Designing a minibinder for a PaaX-like Cas2-like domain

A protein surface that mixes greasy side chains, acidic groups and exposed backbone poses an awkward chemical problem. A binder has to cover the nonpolar parts while finding partners for any polar groups it takes away from water. The site here is such a surface, on the transcriptional repressor PaaX-like central Cas2-like domain-containing protein from Candidatus Yanofskybacteria.

The target sequence is: MKGDFVIKFLEELRDTVVDIGTAWSRIPYKGFRYSNFNMYGYESRKKYIGFKNLERRGFIKNKGVDYFMFTKNGQDWLRRSVIKYFKAKNGGTWDKKWRVIIFDIPQELHKERVRLRKRLKSLGFASLQKSVLVFPYSCEEEVGDVCKTLGVSDYVDILIAESAGSKQEELLKIFRL

The starting design is an arginine-rich minibinder of 63 residues: MSRRLRRIIRVLALLTRNRPPGTIRTVEYYSVRNRRRYRLIVVRIARRRRGNRIRVRIRRRRR

A model of the two together, with the target as the first chain:
Amino acid sequence: MKGDFVIKFLEELRDTVVDIGTAWSRIPYKGFRYSNFNMYGYESRKKYIGFKNLERRGFIKNKGVDYFMFTKNGQDWLRRSVIKYFKAKNGGTWDKKWRVIIFDIPQELHKERVRLRKRLKSLGFASLQKSVLVFPYSCEEEVGDVCKTLGVSDYVDILIAESAGSKQEELLKIFRL
Amino acid sequence: MSRRLRRIIRVLALLTRNRPPGTIRTVEYYSVRNRRRYRLIVVRIARRRRGNRIRVRIRRRRR
């Protein structure tokens, strides 16, 4: 029940990102309207209860009318929920491989580079270096969609590696693996 | 050698820094631009007289 709401909520955030190009990384900081959250095929009563539960747990806060923002705790919850979503989407078991996102975006696209890094970090990607991020679950399609929206696909690659070198133990701890 | 390839090689060196010689054989990568997977053959070579070296070879993987 709870997990089902969270899955549908995250899927709506993802789909909105494709349309707007920044929703997952933007919504934690700019807020959202309840009425604009269109969880197709999801019962309206369950949607309402789910949002009230997020508010009661202190993850979102009403900022006026129909408008909500994520709290600091809500941002942490969102990041962990996104990780769980990818884990479930990938069969619920980690394949012991790291997805290492490498970007080398030119200076004239500096704004897009900052946006890409910020979006991925808000989704729970961990940093190895300024332009190198890592995630434990398969995410090539989702990273590709973000890159297409930002116009930076030419500058981004994903390595699939069995080890993160000297960062291995730190990353296992970060991702609770 | 292109800037992209040098970047990939630098990251591979980071990922293999603490691995013993001969332990890393292949790494896959996904090019977001090309929407394709490639197989990189990464061989860590150590020579006592000349120190450790890391050699990376790139080979396109069939799908």

All structures and outcomes here are computed predictions about the interface, with nothing measured at the bench. Every residue mentioned with a number of 100 or above belongs to the target, and the rest belong to the binder.

At the start, the binder's first helix lays V11, L12 and L15 across the target's I102, L159 and A164, while R3 and R4 form salt bridges with D104 and D157. Its first strand makes backbone hydrogen bonds to the target's I158 and I160, and the following loop reaches S153 and D154. Each trial edits the baseline, the best design so far, and its edits are kept only if they improve the prediction.

Trial 1 makes L15→W in the first helix and R37→H in the second strand. Predicted binding is about the same, so the baseline stands. The tryptophan keeps leucine's contact with the target's A164 and also reaches V100 and S163, while the histidine turns a salt bridge with E140 into a hydrogen bond. Some packing disappears elsewhere, including V32 against I158, so gains and losses may cancel.

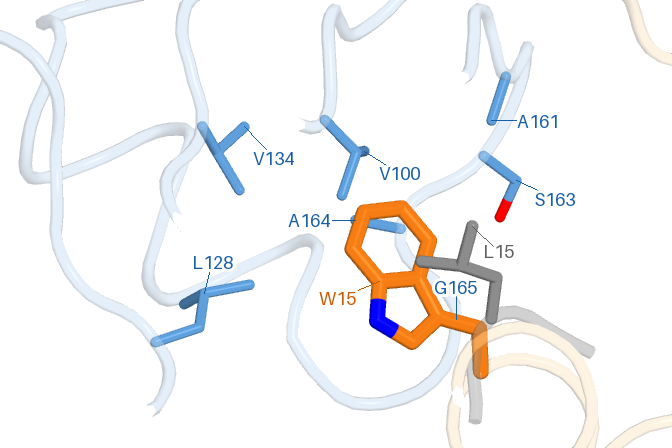
L15→W is shown near the target's V100, S163 and A164, with the old side chain gray, the new one orange and target residues blue. Throughout, dashed lines are the polar contacts of just the one model drawn; the text counts only contacts that most of the models share.

Trial 2 pairs Y30→I in the first strand with R33→A in the following loop. This design is predicted to bind better and becomes the baseline. The isoleucine retains tyrosine's contacts with the target's E140 and I158 and adds I160. The alanine gives up a salt bridge to D154 but still rests against it and keeps the backbone hydrogen bond to S153. A branched, strand-favoring side chain plausibly suits the target's isoleucines, though neither edit can take the credit alone.

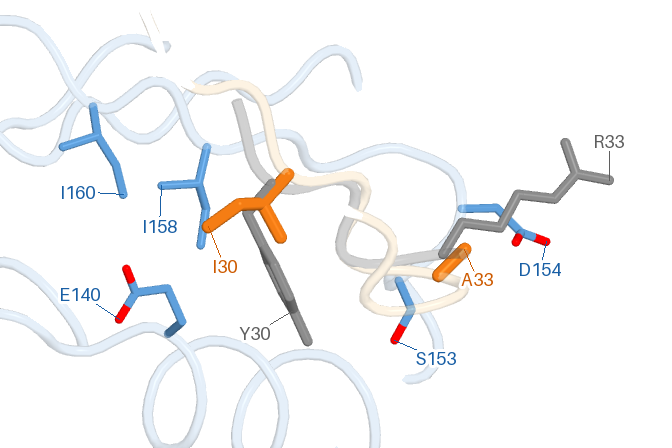
Y30→I and R33→A are shown with the target's E140, S153, D154, I158 and I160.

Trial 3 combines L15→Y in the first helix with L40→F in the second strand, and is predicted to bind far worse. In the baseline, L15 sits against the target's V100 and A164, and L40 only grazes L159. The edited binder cannot be placed reliably, so its contacts are unknown. Size alone at position 15 seems a poor explanation, since tryptophan is tolerated in trial 1. The trouble could be tyrosine's hydroxyl in a nonpolar spot, or phenylalanine disturbing the binder's fold.

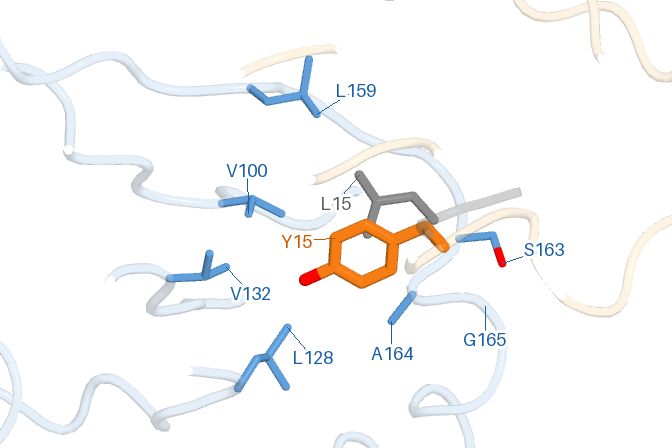
L15→Y is shown among the target's V100, L128, V132, L159 and A164.

Trial 4 makes R35→Y in the second strand, and predicted binding worsens. The arginine forms a salt bridge with the target's D145, whereas the tyrosine merely brushes E140, E141, G144 and D145. This acidic stretch probably favors a flexible positive side chain over a neutral ring.

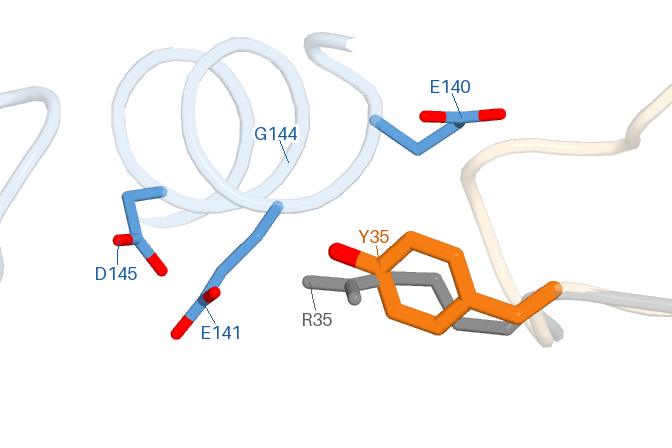
R35→Y is shown beside the target's E140, E141, G144 and D145.

Trial 5 introduces N18→L in the loop after the first helix and E28→L in the first strand. The result is predicted to bind far worse. Beforehand, N18 touches the target's S166, and E28 lies against I160 and hydrogen bonds to it through the backbone. Afterward, no trustworthy bound arrangement emerges. These positions may need polar side chains, but their effects cannot be separated.

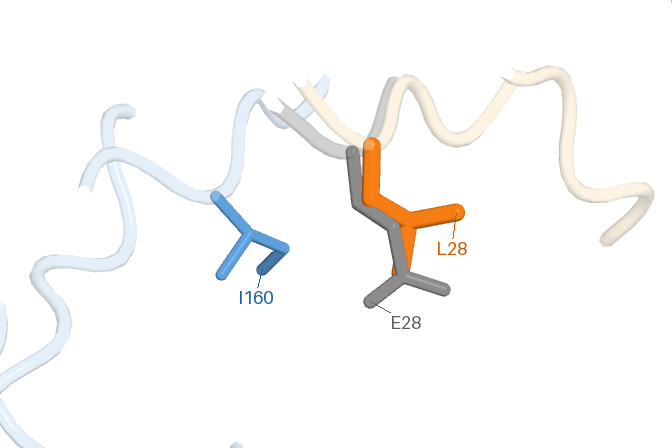
E28→L is shown next to the target's I160.

Trial 6, with Y29→F in the first strand and V32→T in the following loop, is predicted to bind worse. Phenylalanine preserves the ring's packing against the target's D157 and L159 but lacks the hydroxyl that hydrogen bonds to D157. Threonine gains hydrogen bonds to the backbone of S153 and V156, yet loses valine's packing against C147 and S153. Either loss could matter, and the new hydrogen bonds apparently do not make up the difference.

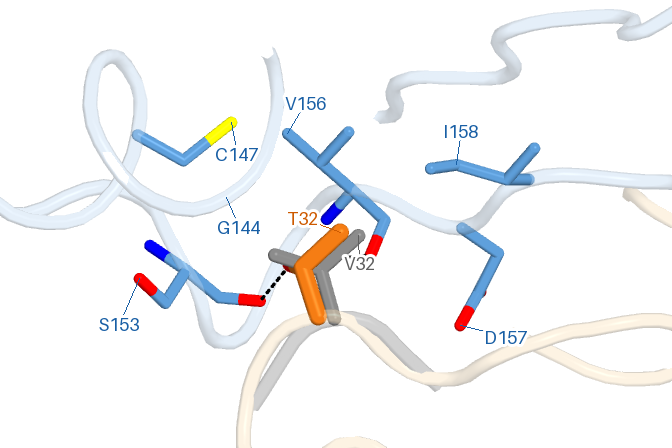
V32→T is shown with the target's C147, S153, V156 and I158.

Trial 7 makes I8→R in the first helix and E28→Y in the first strand. Predicted binding falls sharply. The baseline's I8 leans on the target's D157 and its E28 pairs with I160, but the variant has no dependable position on the target. An arginine near an aspartate looks attractive on paper, though it could cost the helix some nonpolar packing. Losing E28 is also a possible cause.

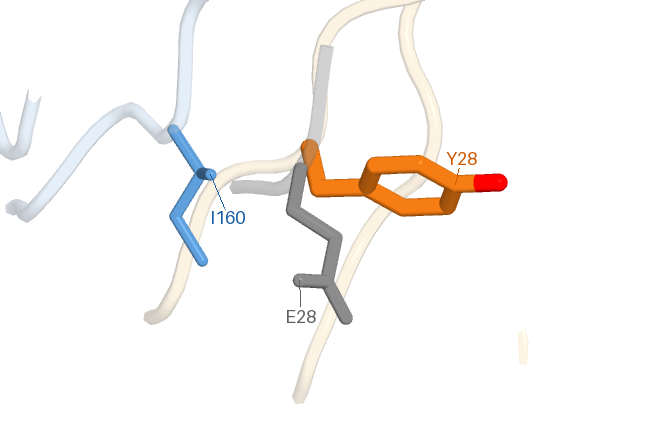
E28→Y is shown alongside the target's I160.

Trial 8 is the single loop edit N18→D, which is predicted to bind better and joins the baseline. Both side chains touch the target's S166, so the contacts do not explain the gain. One possibility is that a negative charge steadies the loop in such an arginine-rich binder.

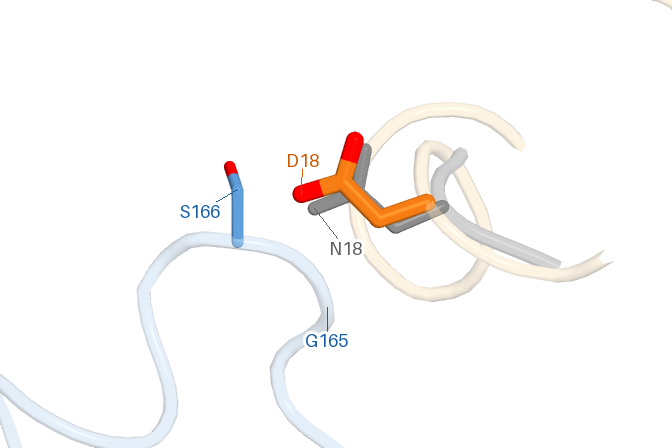
N18→D is shown near the target's G165 and S166.

Trial 9 makes N52→V in a loop toward the binder's C terminus, and the design is predicted to bind worse. Neither residue has a lasting contact with the target. The cost may be indirect, since asparagine adopts turn conformations that valine resists.

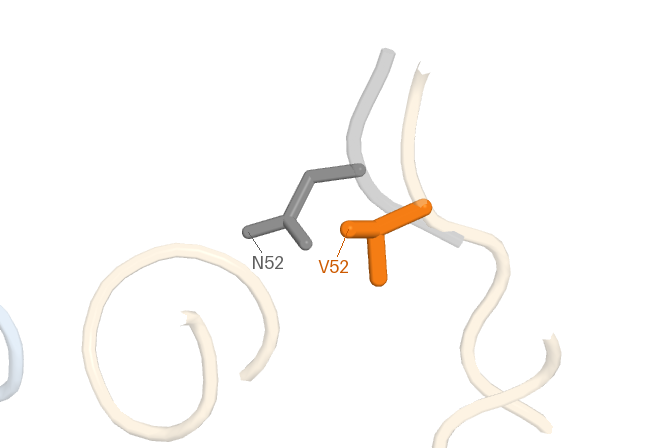
N52→V is shown with no target residue close enough to draw.

Trial 10 edits two loops, with R17→N and N34→T. Predicted binding improves, and both edits are carried forward. Where the arginine has no stable partner on the target, N17 hydrogen bonds to both the backbone and the side chain of S166, and the neighboring D18 shifts from S166 to G165. Position 34 makes no steady contact before or after. The new hydrogen bonds are the likelier explanation, although T34 could contribute through loop shape.

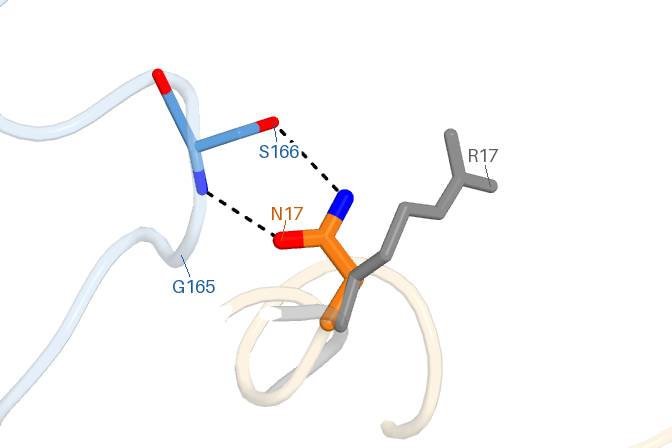
R17→N is shown with the target's G165 and S166.

Trial 11 puts E28→P in the first strand and A33→P in the following loop. The pair is predicted to bind far worse. P28 retains its packing and backbone hydrogen bond with the target's I160. P33 still touches S153 and D154 but loses the backbone hydrogen bond to S153, consistent with proline having no amide hydrogen to donate. That loss, or backbone strain from either proline, may be responsible.

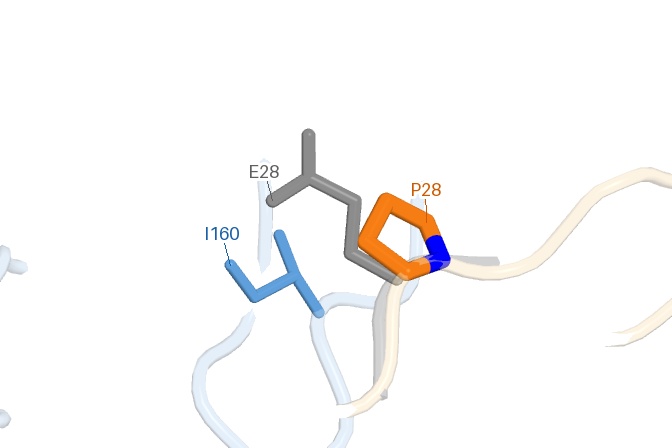
E28→P is shown beside the target's I160.

Trial 12 makes R7→V in the first helix, leaving predicted binding essentially unchanged, so the baseline keeps R7. The arginine lies against the target's I102, while the shorter valine hardly reaches I102 or D104. New packing of R3 against D104 and R4 against Y155 may compensate.

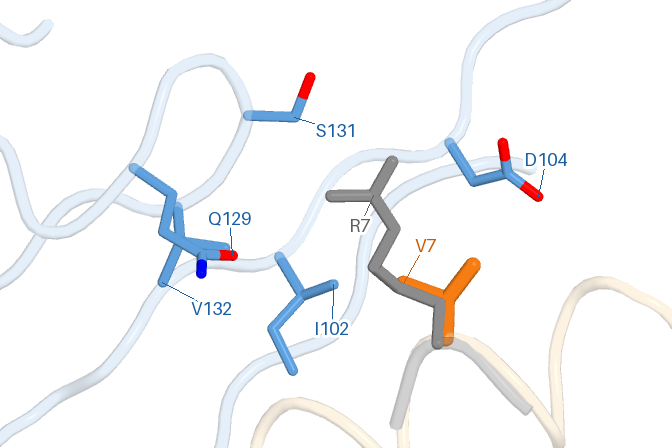
R7→V is shown near the target's I102, D104, Q129, S131 and V132.

Trial 13 combines R7→V with S31→R in the first strand, and is predicted to bind far worse. The baseline's serine only skims the target's V156 and D157, and the variant yields no credible complex to inspect. Because R7→V alone makes little difference, the evidence points to S31→R, at least in this pairing. A long arginine may not fit where the strands meet, even with an aspartate nearby.

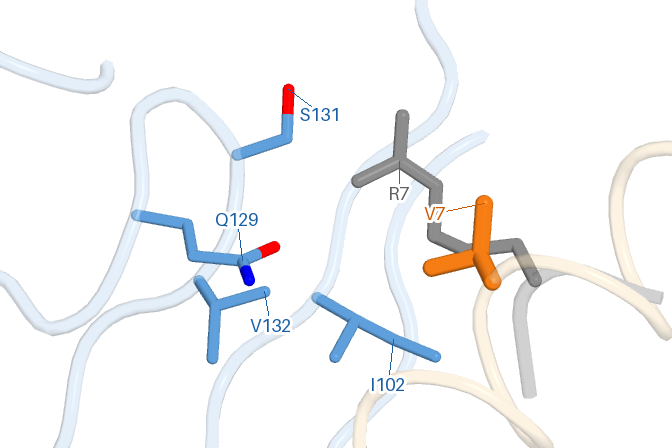
R7→V is shown with the target's I102, Q129, S131 and V132.

Trial 14 makes L12→Y and L14→I, both in the first helix. Binding is predicted to be worse. Leucine's packing against the target's L159 dwindles to a glancing touch with Y12, while position 14 stays marginal near Q129. V11 also loses L159, and N17 loses its hydrogen bonds to S166, suggesting that the helix and its loop sit differently.

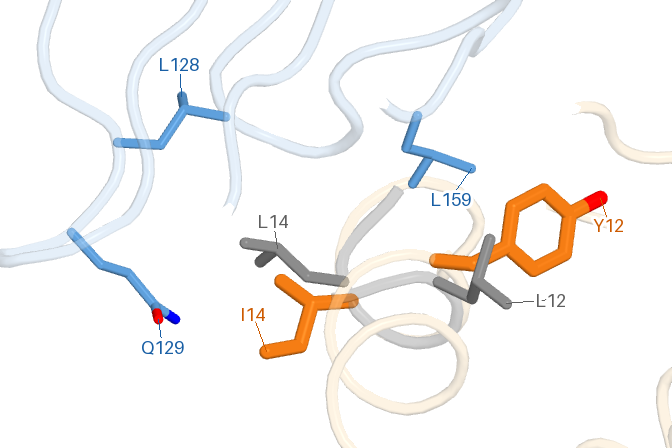
L12→Y and L14→I are shown with the target's L128, Q129 and L159.

Trial 15 changes the same helix with R4→Y and I8→P, giving a design predicted to bind worse. R4 forms a salt bridge with the target's D157 and a hydrogen bond to the backbone of D154, and the tyrosine keeps neither. Position 8 moves from D157 to I102 and L159, and R3 loses its salt bridge to D104. Although R7 picks up the bond to D154, the lost charge pairs and proline's tendency to distort helices are both plausible costs.

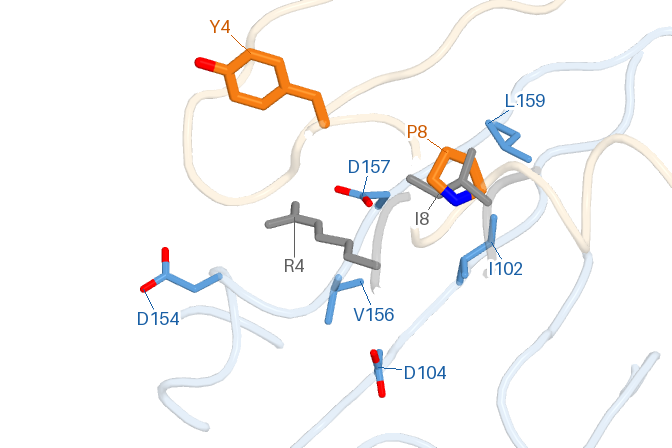
R4→Y and I8→P are shown among the target's I102, D104, D154, D157 and L159.

Trial 16 makes I8→L and L12→E in the first helix, and predicted binding weakens. Position 8 trades the target's D157 for I102, and E12 still touches L159. Elsewhere, V11 loses L159, L15 loses V100, and N17 loses its bond to the backbone of S166. A carboxylate against a nonpolar patch is a likely liability, though I8→L may share the blame.

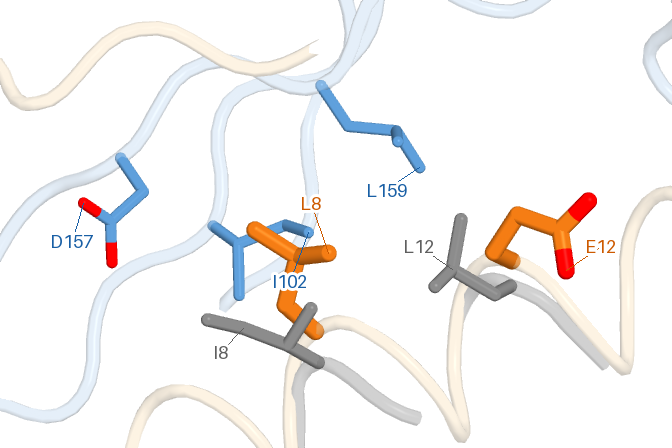
I8→L and L12→E are shown with the target's I102, D157 and L159.

The best design overall comes from trial 10 and carries R17→N, N18→D, Y30→I, R33→A and N34→T. It is predicted to bind far better than the start, and its interface is modelled with confidence.

Its sequence is: MSRRLRRIIRVLALLTNDRPPGTIRTVEYISVATRRRYRLIVVRIARRRRGNRIRVRIRRRRR

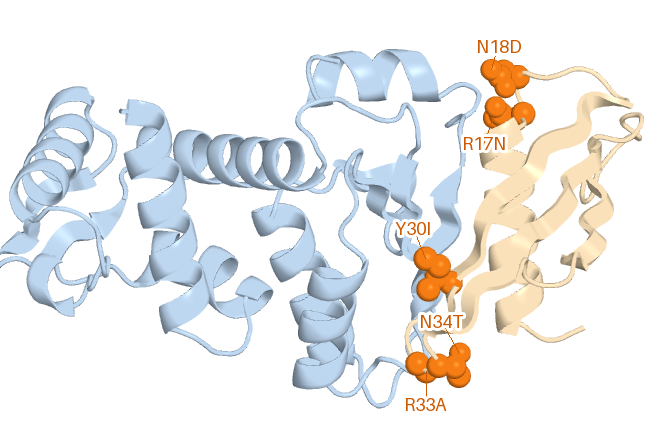
The whole final complex is shown with the target pale blue, the binder pale orange and the side chains that differ from the start as orange spheres.

Against this target, the predictions favor a binder that pairs a strand with the backbone from V156 to I160 and covers the neighboring nonpolar patch with a helix. On the helix, that means aliphatic side chains at 8, 11, 12 and 15, the last three covering the target's V100, I102, L159 and A164, with arginines at 3 and 4 facing D104 and D157. Position 7 appears more forgiving. Along the strand and its loop, the favored set is tyrosine at 29 to hydrogen bond with D157, branched nonpolar residues at 30 and 32, and alanine at 33 with its backbone free to bond to S153. The predictions also favor arginine at 35 near the target's D145, and asparagine at 17 and aspartate at 18 beside G165 and S166.

They disfavor tyrosine at 35, valine at 52 and probably arginine at 31. On the less certain evidence of paired edits, they also argue against prolines in the interface, tyrosine or glutamate at 12, and replacing R4, I8 or E28.